# Reworking a minibinder against a phosphoglycerate mutase

The target was a phosphoglycerate/bisphosphoglycerate mutase, and the site was a surface of loops and helices around a basic pocket. All structures were computed, and each reported effect rests on a prediction model's score for the interface, not on a measurement.

Target sequence: MELPPSSRRRIYLMRHGAVSYFDDAGRRTALPELVPLNETGRMQATAAGRAFAAEQVRFDRVIVSGLPRTVETAQRVLAELPEMDGIAPEVWPELQEIRGGDLAAIASENLRDAFVGAFEGEVPEDKRFLNGETIGAFLDRVLPALARLRDDPDWDTVLMVLHGGTNRAILSQAITCGRRVFFGSLLQTAGCINVLDMGDGPLDWVVRMTNYSPPTPVHSGSRHTTMEVLLHQYLRGRQPPG

Starting binder, a 70-residue helical design: MRRFDFGRWSLEELISILVRHQDEFDDMESQVLIQLVDHADAERERGGDTERYRRLLAIFAEFKFSRLMR

Modelled complex:
């Protein structure tokens, strides 16, 4: 007897490719929401597209947040997939990154908690990110979008190109099989791919892969930490002016 | 384990090391860095007191590099 067809649908969830907010002189390159992919980001998008092509992946839908870096990443991925000629990304603004507020209003003794707390374990819903959106308000806009996607029967495989915080929210939903939670510790590197299978019921999730970063899928590169590099520079007798 | 005291670093030093490593930051961390640098620069341009933002940048550097230590 053949195995019956699965009712689960495939989500390929990406974070956009790398961008540069500052140039080498420490000056802003553009408004943060308008910043384009940098050279590394363009290479990351191409590498992801080639990884999809090598596995003969096809998308019925492509969803982006609308910020240029998500649009450009999606376009460069699709450029590596000739069968996807003519597919147009859909813009879903409710999937844009969690919004920080004005950090100047946060006392300096509270900044570590206000920022670090967003990245440590399960983050409470009343926690504000940089005096801006609460985790709860963020989930209130992201989770209904997932439900809308589930309730739409007219797709089998979607590419979503989003942001680190938004991906954390979606992954938290998938990992817990439908619970309303936010895990801040889920690392999302630029250009990474997550692979999720979503069933018809809100509890039916399978997480197949998280934070896959082609072409280096096992992070086999440098074993030096940032602090080892900094310490080495310090020990050579070169200290920051102070 | 704290091998460095970023609290003693100048504003310029803190901005330099953090910007140099901006590709190590996710989207949420980048929002922190952008706001801290923008506010520090604005205060400096108007001749105001930048010490608040220097201290905040030091805390952020400590958080970022402390998480990367072995």
């Amino acid at each position: 007897m053949e195995l019956p067809p699965s009712s689960r649908r495939r989500i390929y969830l990406m974070r956009h490719g790398a961008v540069s907010y500052f140039d080498d002189a420490g000056r802003r390159t553009a408004l943060p929401e308008l910043v384009p992919l940098n050279e590394t980001g363009r290479m990351q998008a191409t590498a992801a597209g080639r990884a999809f092509a090598a596995e003969q992946v096809r998308f019925d839908r492509v969803i982006v947040s609308g910020l240029p870096r998500t649009v450009e990443t999606a376009q460069r991925v699709l450029a590596e997939l000739p069968e996807m000629d003519g597919i147009a990304p859909e813009v879903w603004p409710e999937l844009q990154e969690i919004r920080g507020g004005d950090l100047a209003a946060i006392a300096s003794e509270n900044l570590r908690d206000a920022f670090v707390g967003a990245f440590e374990g399960e983050v409470p819903e009343d926690k504000r990110f940089l005096n801006g959106e609460t985790i709860g308000a963020f989930l209130d806009r992201v989770l209904p979008a997932l439900a809308r996607l589930r309730d739409d029967p007219d797709w089998d495989t979607v590419l979503m190109v989003l942001h680190g915080g938004t991906n954390r929210a979606i992954l938290s939903q998938a990992i817990t099989c439908g619970r309303r939670v936010f895990f801040g510790s889920l690392l999302q590197t630029a250009g990474c791919i997550n692979v999720l299978d979503m069933g018809d019921g809100p509890l039916d999730w399978v997480v197949r892969m998280t934070n896959y970063s082609p072409p280096t899928p096992v992070h086999s590169g440098s074993r030096h930490t940032t602090m080892e590099v900094l310490l080495h520079q310090y020990l050579r007798g070169r200290q920051p002016p102070g | 384990m704290r091998r460095f005291d970023f609290g003693r670093w100048s504003l310029e030093e803190l901005i330099s090391i953090l910007v140099r490593h901006q590709d190590e930051f996710d989207d949420m961390e980048s929002q922190v860095l952008i706001q801290l640098v923008d506010h520090a620069d604005a205060e400096r341009e108007r001749g105001g007191d930048t010490e608040r933002y220097r201290r905040l940048l030091a805390i952020f550097a400590e958080f970022k590099f402390s998480r990367l230590m072995r």

At the start, binder D26 and D27 formed salt bridges with target R168 and R15, respectively. The binder's second helix ran past target Y21, F22, L103 and F129, and its third lay against R112, F115 and V116. A script chose each round's swaps and applied them to the baseline, the best design so far.

## Round 1: I17L + D23E

With I17L + D23E, the modelled interaction got stronger. Neither first-helix position had made a steady contact before. Now L17 packed against target L231 and Y234, and E23 hydrogen-bonded to target N38. Leucine's different branching and glutamate's extra reach could each have helped. Both swaps entered the baseline.

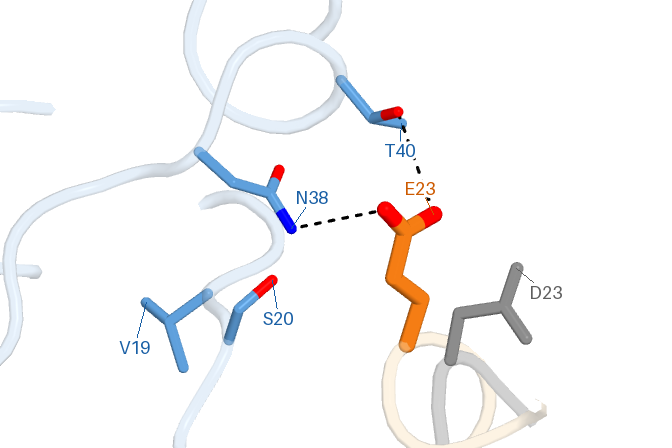
D23E near target S20, N38 and T40, with the old side chain gray, the new one orange and target residues blue. Throughout, dashed lines are the polar contacts of just the one model drawn; the description keeps to bonds found in a majority of the models.

## Round 2: E29K + E62T

E29K + E62T was predicted to be strongly deleterious. Binder E29 had rested on target F119, while E62 had no steady partner. The model could not place the variant confidently, so the charge reversal at 29 was only a suspect. The baseline stayed.

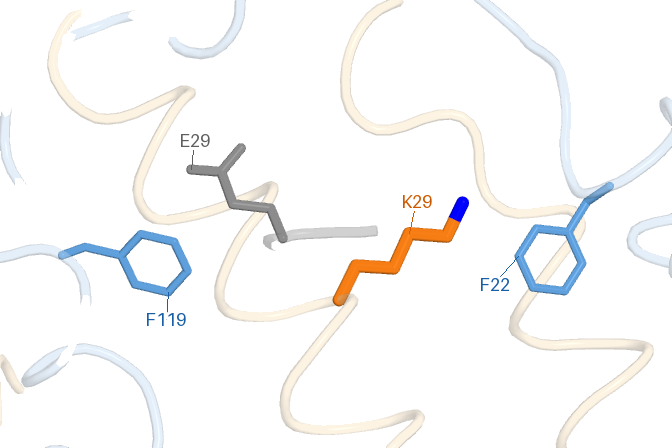
E29K near target F22 and F119, with the variant laid onto the earlier design's pose.

## Round 3: W9F + H21F + I59L

W9F + H21F + I59L was predicted to be neutral. Binder W9 had covered target Y234, L235 and R238, whereas the smaller phenylalanine only grazed Y234 and R238. Binder F21 added target Y234 to its L230 contact, and L59 added F115 to R112. Gains and losses may have cancelled, and nothing was kept.

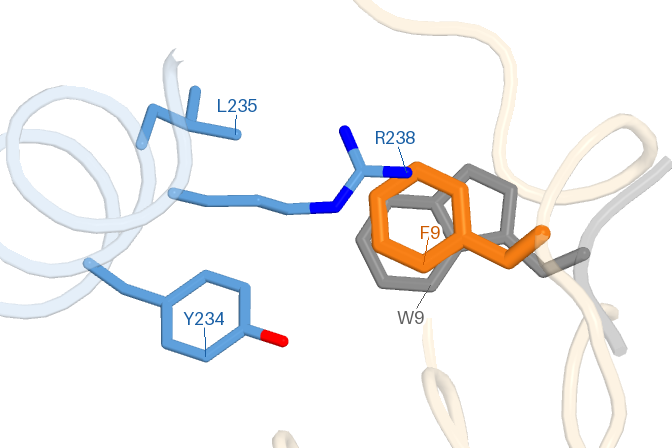
W9F beside target Y234, L235 and R238.

## Round 4: W9F + H21F + I34V

W9F + H21F + I34V also matched the baseline in silico. Binder F9 again made only light contact, and F21 again reached target Y234. In the second helix, valine at 34 retained target Y21 and F22 while trading P32 for R28, suggesting that a slightly smaller branched side chain fitted. The baseline was unchanged.

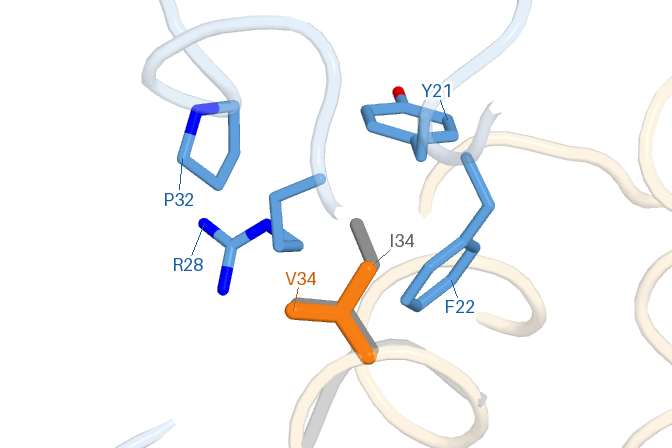
I34V among target Y21, F22, R28 and P32.

## Round 5: E24Q + D41Q + I59L

E24Q + D41Q + I59L left the modelled interaction about the same. Binder Q24 lay on target M227 and L230 as the glutamate had, and L59 stayed on R112. Position 41, previously unengaged, gained a hydrogen bond to the target G26 backbone, but binder R52 lost one to A104. None was adopted.

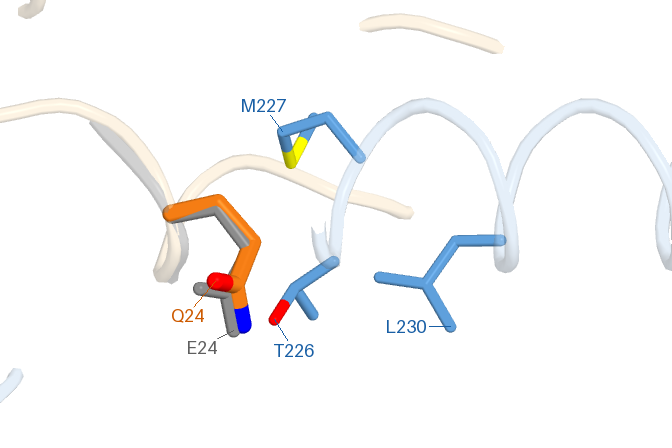
E24Q beside target T226, M227 and L230.

## Round 6: E23D + L56A + L68M

The predicted effect of E23D + L56A + L68M was neutral. Binder D23 held the hydrogen bond to target N38, so that bond did not require glutamate's length. Alanine at 56 kept target F115 but lost L111, which binder R52 picked up, perhaps compensating. M68 touched target E228 as leucine had. The baseline stood.

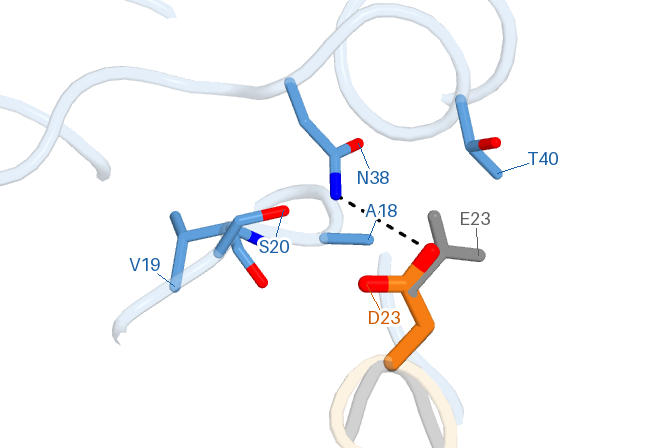
E23D near target S20, N38 and T40.

## Round 7: D26H + F65R

D26H + F65R badly underperformed in silico and was discarded. Binder D26 had paired with target R168, and F65 had packed against M227 and L231. The variant had no reliable pose to inspect. Removing a charge partner and putting a charge on a hydrophobic patch were both plausible causes.

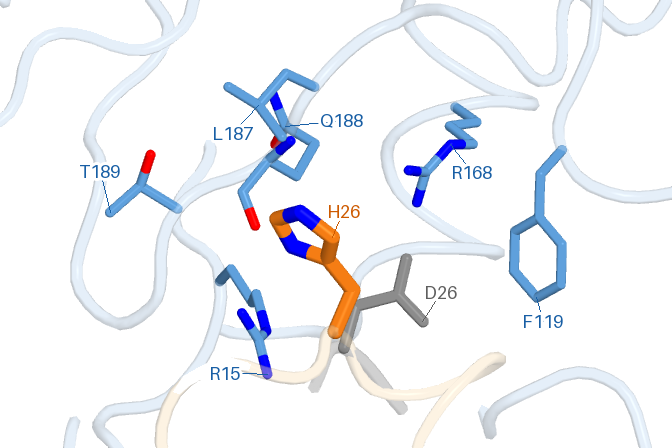
D26H near target R15, R168 and Q188.

## Round 8: E29I + I34F

E29I + I34F was far inferior by the score. Binder I29 still touched target F119. The bulky F34 lost target Y21, kept F22 and P32, and gained R28. Elsewhere, binder D27 lost its salt bridge to target R69, and L56 left F115, so the ring may have disturbed how the binder sat. However, both replacements of E29 had now accompanied large predicted losses. Neither swap was kept.

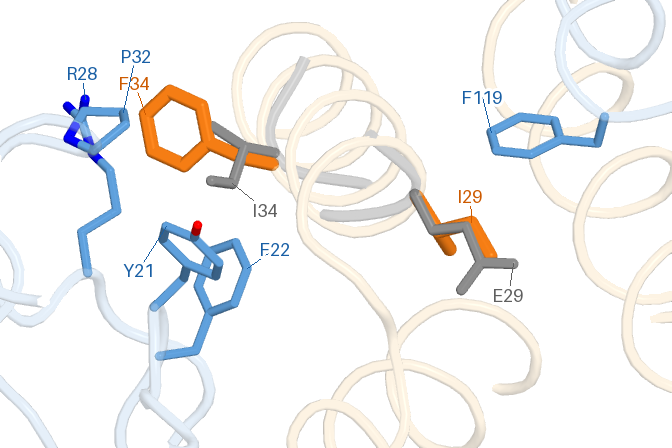
I34F and E29I with target Y21, F22, R28, P32 and F119.

## Round 9: R52F + F65I

The modelled interaction got weaker with R52F + F65I. Binder R52 had hydrogen-bonded to the backbone of target L103, A104 and I106. Phenylalanine cannot donate such bonds, and it merely brushed I106 and S108. Binder I65 kept target M227 but lost L231, while F4 and W9 slipped off L235. Either swap could have been responsible, and both were dropped.

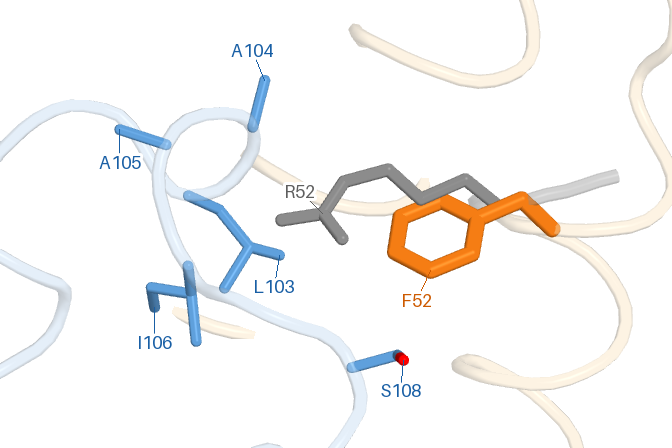
R52F beside target L103, A104, I106 and S108.

## Round 10: E24Y + D38Y

E24Y + D38Y scored level with the baseline. Binder Y24 packed on target M227 and L230, as glutamate and glutamine had. Binder Y38 gave up the salt bridge to target R28 and hardly touched it, suggesting that this ion pair was dispensable, at least in this combination. Neither swap went forward.

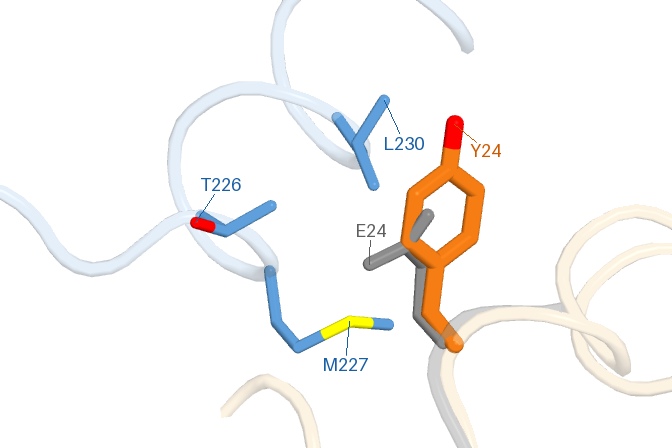
E24Y beside target T226, M227 and L230.

## Round 11: E23D + I34A + V37A

E23D + I34A + V37A made the modelled interaction much weaker and was rejected. Binder D23 still bonded to target N38, as in the neutral round 6, which pointed toward the alanines. A34 lost target Y21, F22 and P32 and touched only R28, while A37 remained on F22 with a smaller side chain. Too little hydrophobic bulk probably remained over the aromatic rings.

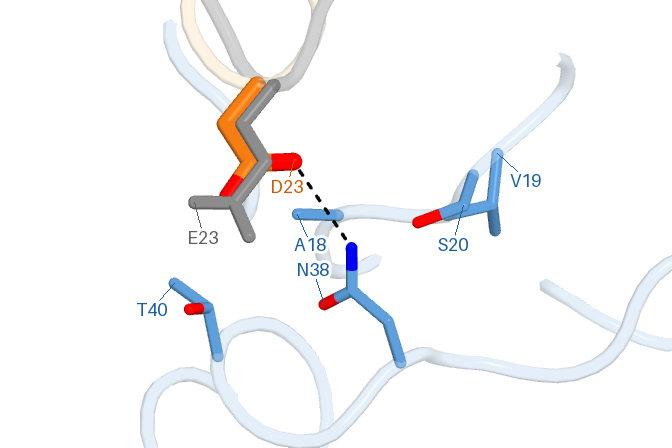
E23D with target A18, V19, S20, N38 and T40.

## Round 12: S16D + I34V + S66T

S16D + I34V + S66T outperformed the baseline in silico. Binder S16 had only grazed target Y234, but aspartate packed against it and formed a hydrogen bond, as suits a carboxylate beside a tyrosine. V34 held target Y21 and F22, and T66 lightly touched E228 and L231, where serine had no steady contact. Since I34V had appeared in a neutral round, D16 was the likeliest contributor, though it was not isolated. All three were carried forward.

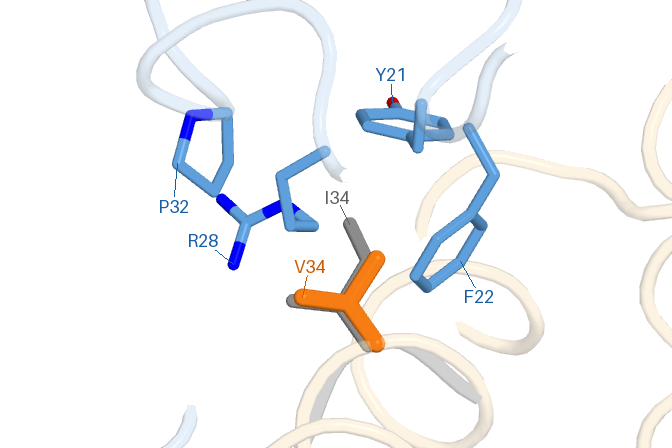
I34V with target Y21, F22, R28 and P32.

## Round 13: H39A + F65I

H39A + F65I was predicted to be deleterious. Binder H39 had hydrogen-bonded to target D102 and packed on L103 and A104, and alanine lost all of this. I65 retained target M227 and L231 this time, making position 39 the more visible loss, although every variant lacking F65 had underperformed. The baseline was retained.

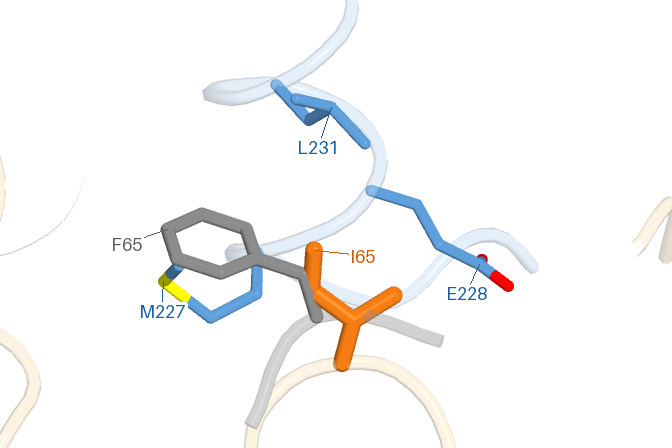
F65I near target M227, E228 and L231.

## Round 14: E24Q + I59L + K64V

E24Q + I59L + K64V was superior by the score and became the baseline. Binder Q24 and L59 kept their predecessors' partners, target M227 and L230 for the former and R112 and F115 for the latter. V64 only skimmed M227, where lysine had packed, while binder F25 gained contact with it. The first two swaps had appeared in the neutral round 5, hinting at K64V, but the contacts did not clearly explain the gain.

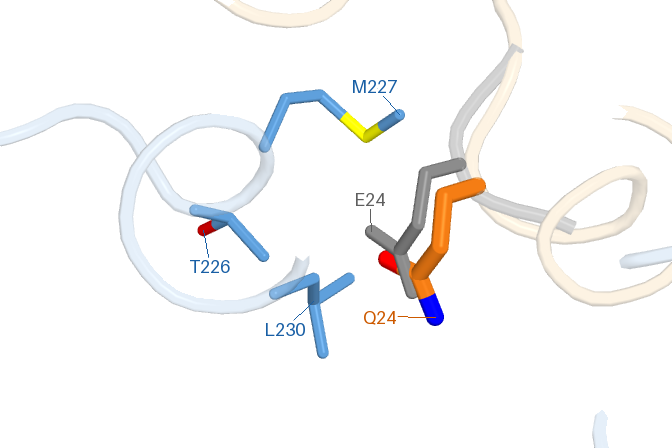
E24Q with target T226, M227 and L230.

## Round 15: Q35I + R67L

Q35I + R67L proved far inferior by the score and was not kept. Binder Q35 had hydrogen-bonded to the backbone of target G101 and L103, which an isoleucine side chain cannot do, whereas R67 had no steady contact. Losing the amide was the likelier cause, but the variant's placement was too uncertain to confirm it.

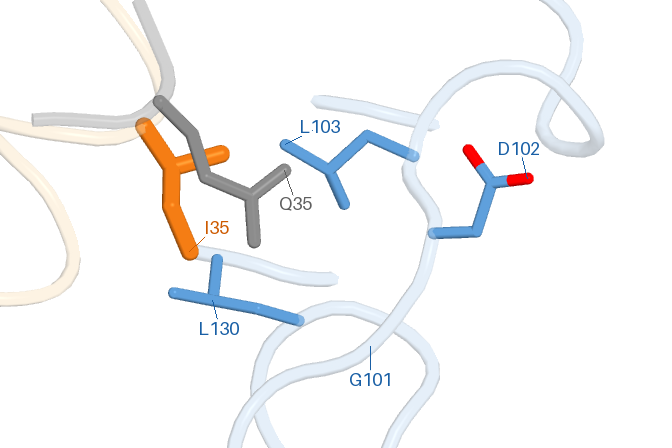
Q35I near target G101, D102, L103 and L130.

## Round 16: Q24E + V34M + H39R

Q24E + V34M + H39R underperformed in silico. Binder E24 kept target M227 and L230. M34 added target P32 to valine's contacts with Y21, F22 and R28, and R39 replaced histidine's hydrogen bond to target D102 with a salt bridge. These richer contacts did not explain the decline, though the longer, flexible side chains may have fitted less well. The swaps were dropped.

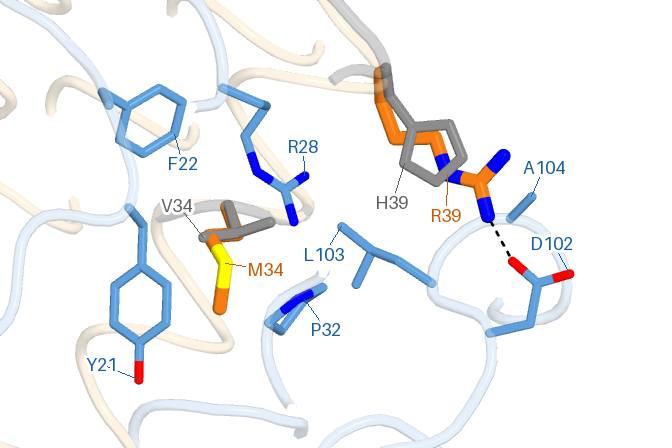
V34M and H39R near target Y21, F22, P32, D102 and A104.

## The final design

The best design came from round 14 and carried S16D + I17L + D23E + E24Q + I34V + I59L + K64V + S66T. It far outperformed the start in silico, with a confidently predicted interface.

Final binder: MRRFDFGRWSLEELIDLLVRHQEQFDDMESQVLVQLVDHADAERERGGDTERYRRLLALFAEFVFTRLMR

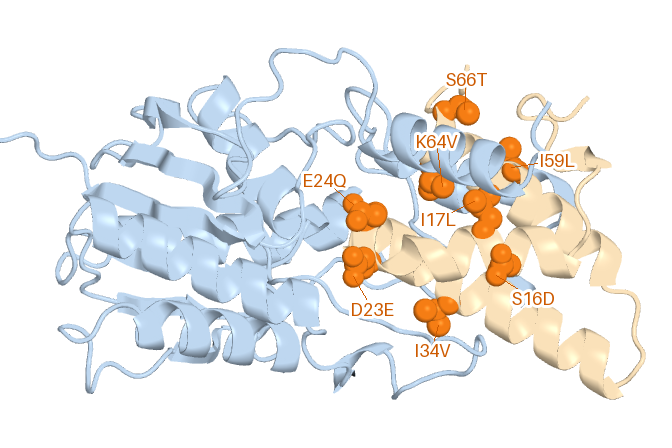
The final complex, with the target pale blue, the binder pale orange and side chains differing from the start as orange spheres.

## What this target wants from a binder

Because swaps always came in groups, preferences at single positions remained inferences. The predictions favored keeping acids at binder 26 and 27, facing target R168, R15 and R69, although D27 itself was never varied. Along the target loop from G101 to I106, they favored retaining the hydrogen-bonding side chains of binder Q35, H39 and R52.

Over target Y21 and F22, the preferred side chain at binder 34 was a medium, branched valine or isoleucine, with V37 alongside. On the target helix bearing M227, L231 and Y234, the predictions favored binder F65, leucine at 17 and aspartate at 16. Binder M28, V32, F60 and F63 covered the hydrophobic patch around target F115, F119 and F129, but went untested. Binder 23, 24 and 59 tolerated the alternatives tried in at least one combination.

The changes to avoid, by these predictions, were replacing binder D26, E29, H39 or F65, putting hydrophobic residues in place of Q35 or R52, and making position 34 much smaller, longer or bulkier. Extra contacts alone did not ensure a stronger modelled interaction.